Side-chain changes in a minibinder against a Paenibacillus YugN-like protein

The binder covers a surface of strands and adjoining loops on a YugN-like family protein from Paenibacillus, where aromatic side chains lie among charged and polar ones. All structures and effects on binding described here are computed, not measured.

Target sequence, possibly a single domain: MIIENSGLIGVQSELHHLDDAGEKLGFVRWQWEYYRATYDLKLTDRTSGSEYFLRINTRAVEGKLENPHAVLNIEAVYIGRATFPHGLDYESPIPKHIMETATQRLEQLKQQLV

Starting binder, 69 residues: GTFEEEVVRILRRIPKEELEALVEAFFDLTQKYALPGDPEAEAINNALNKVAFEYEREEEEEEERRRRQ

The binder meets this surface with its second helix, its third helix and the loop between them. Target residues are marked as such, and all others belong to the binder. Each step applies script-chosen changes to the best design so far, called the template, and is compared with it.

Step 1 is p.Phe27Gly + p.Asp38Glu. Phe27, in the second helix, lies against target Gln31 and Arg36, and Asp38, in the loop, grazes target Trp30. The predicted call is little change in binding, and the template stays. The binder shifts, Gly27 forms a backbone hydrogen bond to target Arg36, and Asp28 gains a salt bridge with target Arg59. These gains may offset the loss of the ring and of several hydrogen bonds.

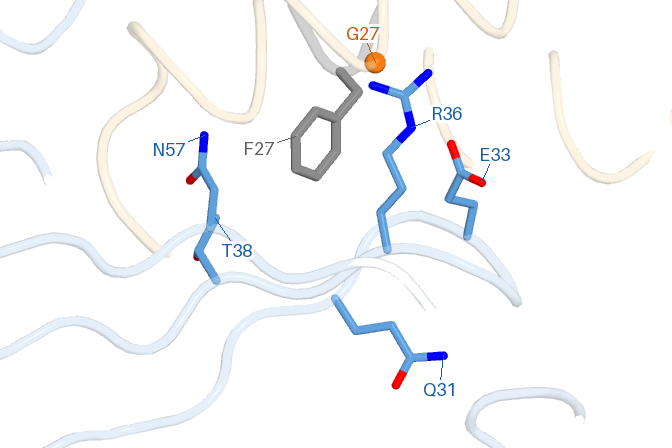
The p.Phe27Gly site with target Gln31, Glu33 and Arg36, showing the old side chain in gray, the new in orange and target residues in blue. Each close-up shows one of several predicted models, with close polar atoms joined by dashes; the text follows the consensus of the predictions, so the two can differ.

Step 2, p.Gly37Asn + p.Glu42Gln, alters a loop residue and a third-helix residue that both brush target Trp30. According to the prediction, the variant binds about as well as the template, which is retained. Asn37 has no lasting contact and Gln42 still brushes the ring, suggesting that both sites are peripheral in this pose.

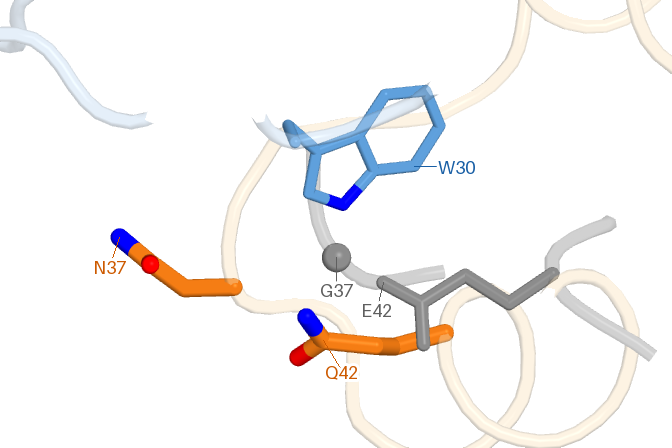
The p.Gly37Asn + p.Glu42Gln changes beside target Trp30.

Step 3 is p.Ala21Glu + p.Lys32Glu + p.Glu56Leu. Ala21 makes no regular contact, Lys32 shares a backbone hydrogen bond with target Leu88, and Glu56, in the third helix, forms a salt bridge with target Lys64. The combination boosts predicted affinity and becomes the template. Glu21 stays free and Glu32 only skims target Gly87, while Leu56 and Glu20 settle against target Tyr34. Nonpolar cover for that ring may be worth more than an exposed salt bridge, although the leucine is not tested alone.

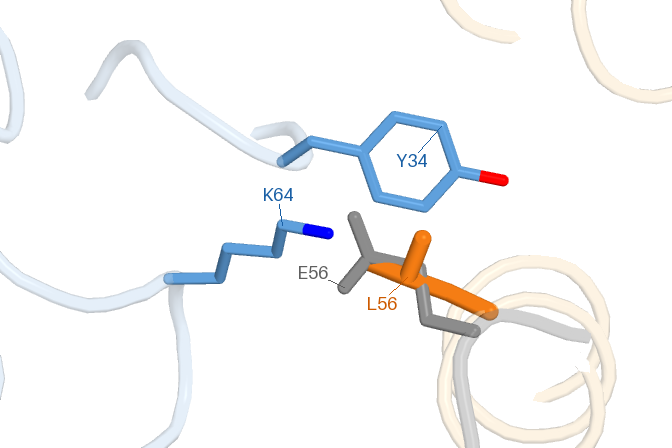
The p.Glu56Leu change with target Tyr34 and Lys64, the old binder laid onto the new pose.

Step 4 combines p.Asp28Trp + p.Asp38Gly + p.Ala52Leu. Asp28 pairs with target Arg36, Asp38 lightly touches target Trp30, and Ala52, in the third helix, rests against target Tyr34. Predicted binding falls sharply, and the variant is dropped. It has no reliable placement on the target. Loss of the charge pair and crowding at the tyrosine are both plausible causes.

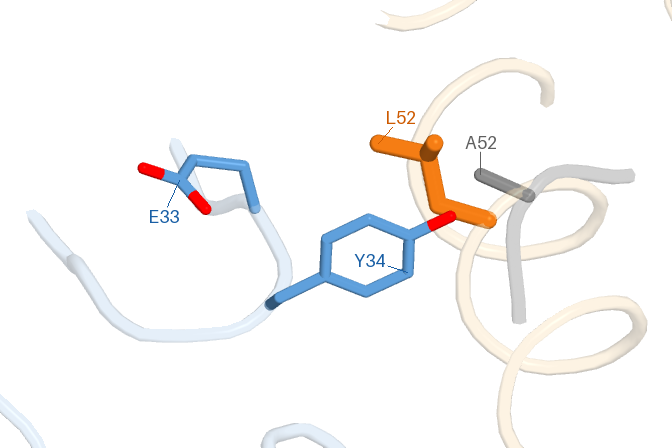
The p.Ala52Leu change near target Glu33 and Tyr34, with the variant laid onto the template's pose.

Step 5 is p.Tyr33Gln + p.Leu35Asn + p.Phe53Glu. Tyr33 skims target His86 and Gly87, Leu35 nestles against both and against target Ala82, and Phe53 has no consistent contact in this template. The variant is predicted to bind worse and is set aside. Gln33 gains a backbone hydrogen bond with target Gly87, but Asn35 makes only glancing contacts and Glu53 approaches target Glu66. Weaker nonpolar packing and repulsion between the acids probably outweigh the new bond.

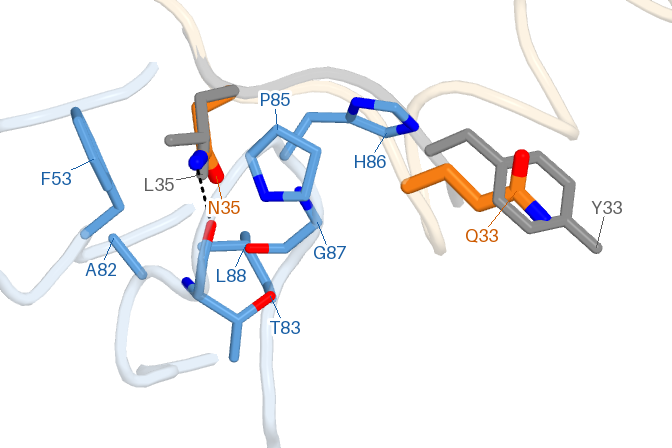
The p.Leu35Asn and p.Tyr33Gln changes with target Ala82, His86, Gly87 and Leu88.

Step 6 is p.Glu20Ile + p.Gln31Asn + p.Pro36Lys. Glu20 lies against target Tyr34, Gln31 hydrogen-bonds to target Thr38 and Arg55, and Pro36, in the loop, fits against target Trp30, Asp40 and Phe53. The changes severely compromise predicted affinity and are discarded. No dependable pose emerges. The shorter asparagine may fail to reach its partners, and a flexible, charged lysine probably fits poorly where proline meets aromatic rings.

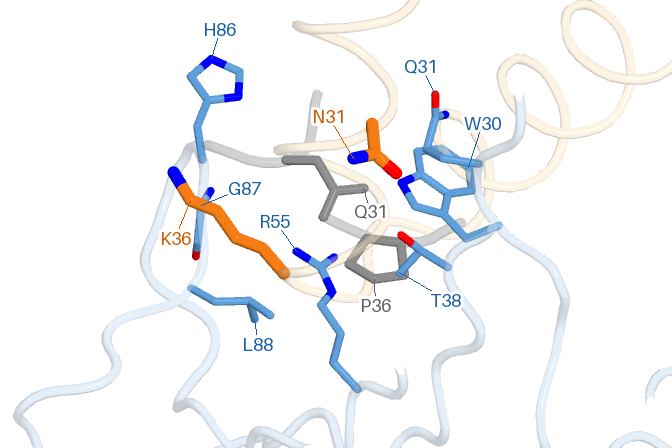
The p.Gln31Asn and p.Pro36Lys changes near target Trp30, Thr38 and Arg55, with the variant laid onto the template's pose.

Step 7 is p.Thr30Ser + p.Asn46Arg. Thr30, in the second helix, touches and hydrogen-bonds to target Gln31, while Asn46, in the third, grazes target Trp32. The prediction shows essentially no effect on binding, so the template stands. Ser30 keeps the hydrogen bond and Arg46 finds no stable partner. The hydroxyl shared by serine and threonine may be enough to hold that bond.

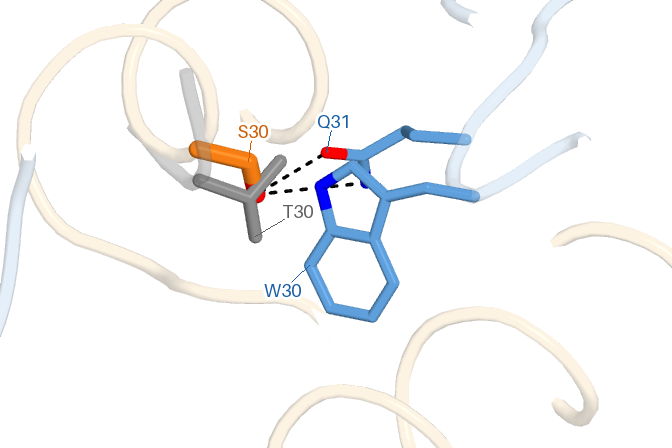
The p.Thr30Ser change beside target Trp30 and Gln31.

Step 8 introduces p.Glu24Pro + p.Pro36Gly. Glu24, in the second helix, only just reaches target Arg36, and Pro36 sits against target Trp30, Asp40 and Phe53. According to the prediction, this variant binds worse than the template, and it is not kept. Its position on the target is uncertain. Proline can disrupt a helix, while glycine removes a packing surface and loosens the loop, so either could be responsible.

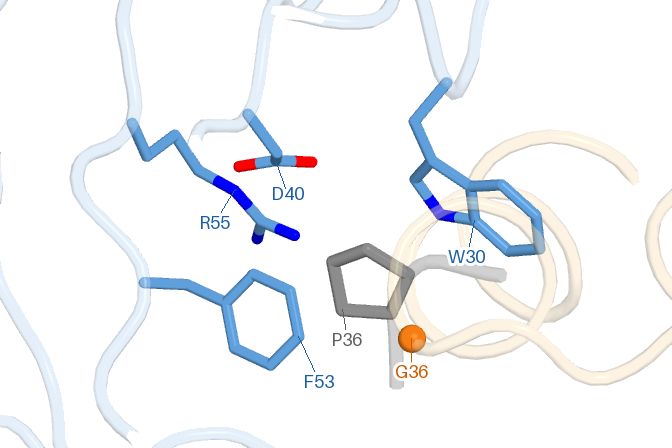
The p.Pro36Gly change near target Trp30, Asp40 and Phe53, with the variant laid onto the template's pose.

Step 9 is p.Leu11Ala + p.Asn46Arg. Leu11, in the first helix, has no regular target contact, and Asn46 brushes target Trp32. The pair greatly boosts predicted affinity and is carried forward as the template. Neither new side chain adds a contact, but Glu24 now meets target Glu33, Ala34 meets target Trp30, and Asn45 hydrogen-bonds to target Gln31. Arg46 brings no gain alongside Ser30 in step 7, so Ala11 may help by reseating the helices, but it is not isolated and the local contacts do not explain the result.

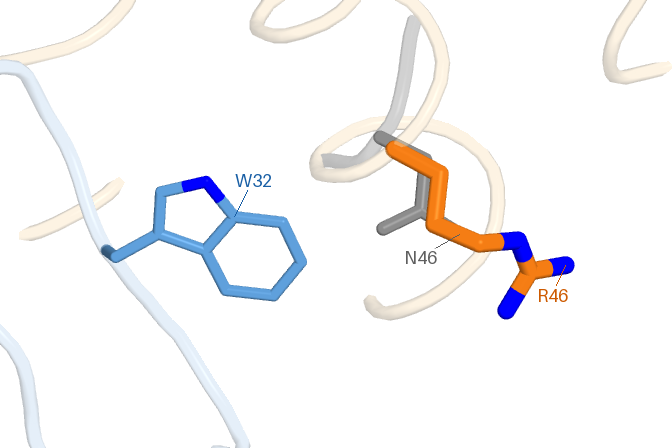
The p.Asn46Arg change beside target Trp32.

Step 10 is p.Glu24Tyr + p.Ala52Tyr. Glu24 now forms a salt bridge with target Arg36, though close to the like-charged target Glu33. Ala52 touches target Tyr34 and makes a backbone hydrogen bond to it. The predicted call is much weaker binding, leaving the template in place. Tyr24 lies against target Glu33 and Tyr35 without the salt bridge, and both Tyr52 and Glu20 lose target Tyr34. Bulk at position 52 may prevent a close approach.

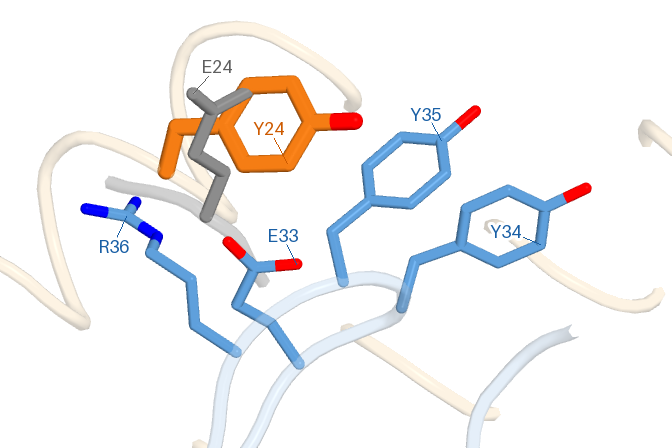
The p.Glu24Tyr change with target Glu33, Tyr34, Tyr35 and Arg36.

Step 11 combines p.Glu32Arg + p.Tyr55Met + p.Glu60Thr. Glu32 skims target Gly87, while in the third helix Tyr55 grazes target Tyr34 and Glu60 hydrogen-bonds to target Asn67. Modelled binding is worse than the template's, and the variant is dropped. Arg32 remains marginal, Met55 and Thr60 lose contact, and Ala52 loses its hydrogen bond. The far end of the third helix seems less well held.

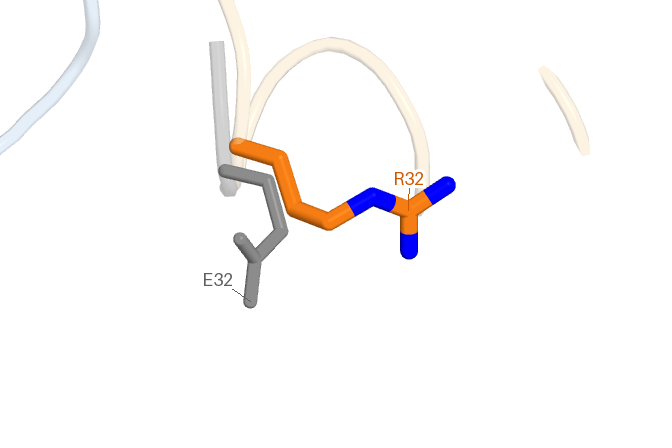
The p.Glu32Arg change, with no target residue close enough to be drawn.

Step 12 is p.Glu20Ile + p.Glu42Asp. Glu20 rests against target Tyr34, and Glu42 now rests against target Trp30. The changes strongly compromise predicted affinity and are not adopted. Both new residues keep those partners, but packing is lost between Glu24 and target Glu33, and around target Gln31. Isoleucine and aspartate favor helices less than glutamate does, which may contribute, but the contacts give no clear explanation.

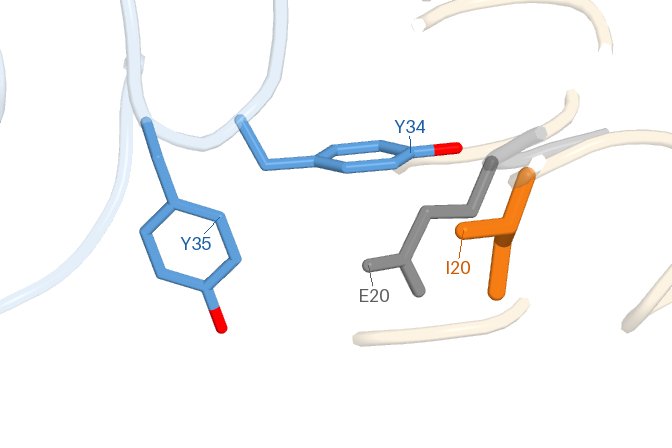
The p.Glu20Ile change beside target Tyr34 and Tyr35.

Step 13 is p.Ala41Asn + p.Ala52Met, both in the third helix. Ala41 lightly touches target Gln31, and Ala52 sits against target Tyr34. Binding is predicted to drop steeply, so the template is unchanged. Met52 keeps alanine's contacts, but Asn41 has none, and Asn45 loses its bond to the backbone of target Trp32. The larger side chains may displace the helix slightly, consistent with the other enlargements at position 52.

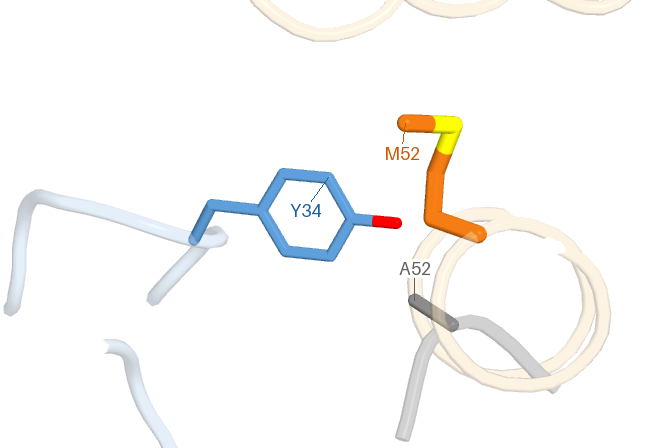
The p.Ala52Met change beside target Tyr34.

Step 14 is p.Phe27Tyr + p.Phe53Asn. Phe27 lies across target Gln31, Trp32, Glu33, Arg36 and Ala37, and Phe53 touches target Glu66. According to the prediction, the variant binds far worse, and it is discarded. The old packing remains, with new hydrogen bonds from Tyr27 to target Thr38 and from Asn53 to target Glu66. However, Asn45 loses its bonds to target Gln31 and Trp32. The new polar groups may not repay the cost of shedding water.

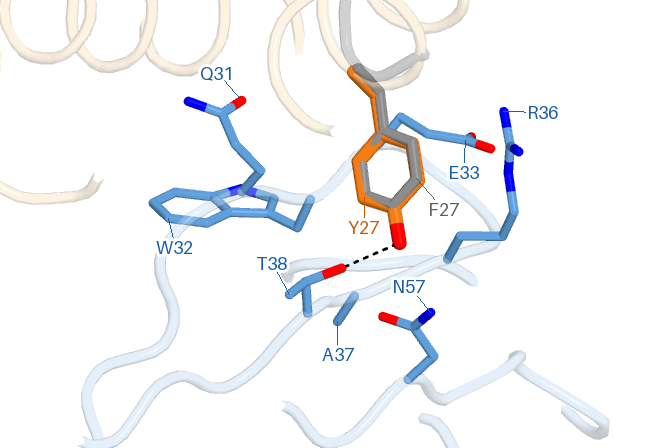
The p.Phe27Tyr change with target Gln31, Trp32, Glu33, Arg36 and Thr38.

Step 15 combines p.Phe26Ala + p.Tyr33Phe + p.Leu56Tyr. Phe26 brushes target Gln31, Tyr33 brushes target His86 and Gly87, and Leu56 contacts target Tyr34 and Lys64. The changes lower predicted affinity and are not kept. Ala26 loses contact, Phe33 behaves as before, and Tyr56 adds a hydrogen bond to the backbone of target Lys64. The interface hardly explains the decline, and removing Phe26 may instead weaken the binder's own packing.

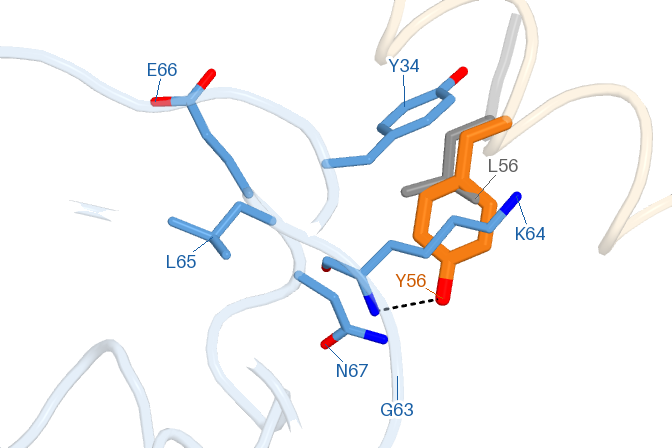
The p.Leu56Tyr change with target Tyr34, Lys64 and neighboring loop residues.

Step 16 is p.Glu24Asn + p.Leu35Lys + p.Phe53Asn. Glu24 pairs with target Arg36, Leu35 fits against target Ala82, Gly87 and Leu88, and Phe53 touches target Glu66. The predicted call is a large loss of binding, and the template stays. The variant cannot be placed with confidence. Removing a salt bridge and putting a charge against a largely nonpolar patch are likely contributors.

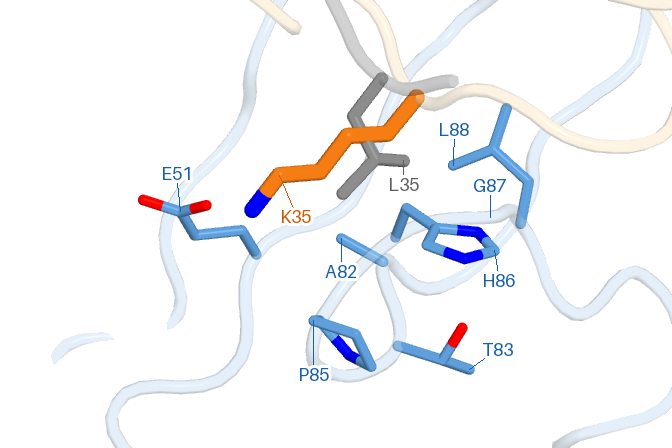
The p.Leu35Lys change near target Ala82, Gly87 and Leu88.

Step 17 is p.Tyr33Asp + p.Pro36Val. Tyr33 skims target His86 and Gly87, and Pro36 lies against target Trp30, Asp40 and Phe53. The variant is predicted to bind far worse and is set aside. Asp33 gains a salt bridge with target Arg55 and hydrogen bonds with target Leu88 and Tyr90. Val36 keeps target Phe53 but moves toward target Gly87 and Leu88. Both it and Ala34 leave target Trp30, and Leu35 leaves target Ala82, suggesting that the new bonds cannot make up for the loop's original fit.

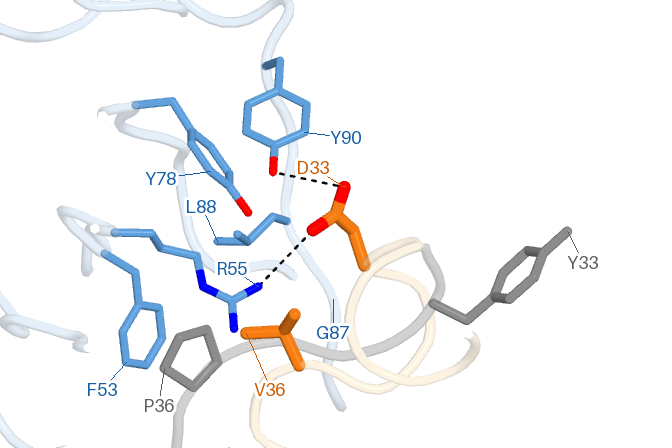
The p.Pro36Val and p.Tyr33Asp changes with target Phe53, Arg55, Leu88 and Tyr90, the old binder laid onto the new pose.

The best design comes from step 9 and carries p.Leu11Ala + p.Ala21Glu + p.Lys32Glu + p.Asn46Arg + p.Glu56Leu. Its interface is modelled with confidence, and its predicted binding is far better than the starting binder's.

Final binder: GTFEEEVVRIARRIPKEELEELVEAFFDLTQEYALPGDPEAEAINRALNKVAFEYLREEEEEEERRRRQ

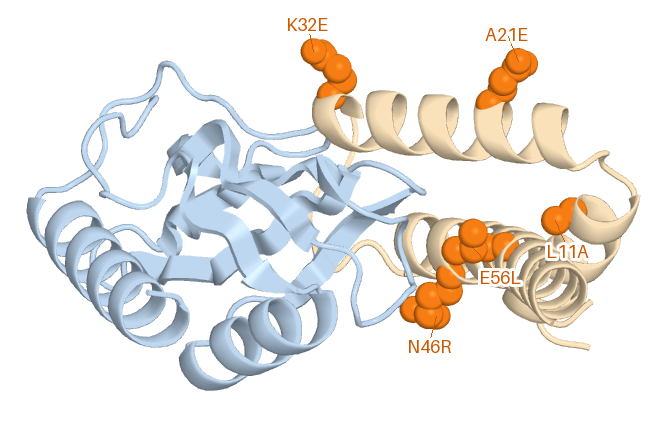
The final complex, with the target in pale blue, the binder in pale orange and side chains that differ from the start as orange spheres.

Because every step combines changes, the preferences at single positions are inferences. The predictions favor a compact, nonpolar loop, with Ala34 and Pro36 against target Trp30 and Leu35 against target Ala82, Gly87 and Leu88. Around target Tyr34 they favor a small residue at position 52, leucine at 56 and glutamate at 20.

The favored polar contacts are acids at positions 24 and 28 facing target Arg36, a hydroxyl at 30 for target Gln31, Gln31 reaching target Thr38, Asn45 and Asn49 bonding to target Trp32, and Glu60 reaching target Asn67. Phenylalanine fills positions 27 and 53, although an early variant tolerates glycine at 27 by shifting its pose.

The predictions argue against replacing Pro36, enlarging Ala52, putting polar side chains at 35 or 53, and giving up the acids beside target Arg36. They also discourage trading close packing for extra hydrogen bonds, since several variants gain such bonds and still lose predicted affinity.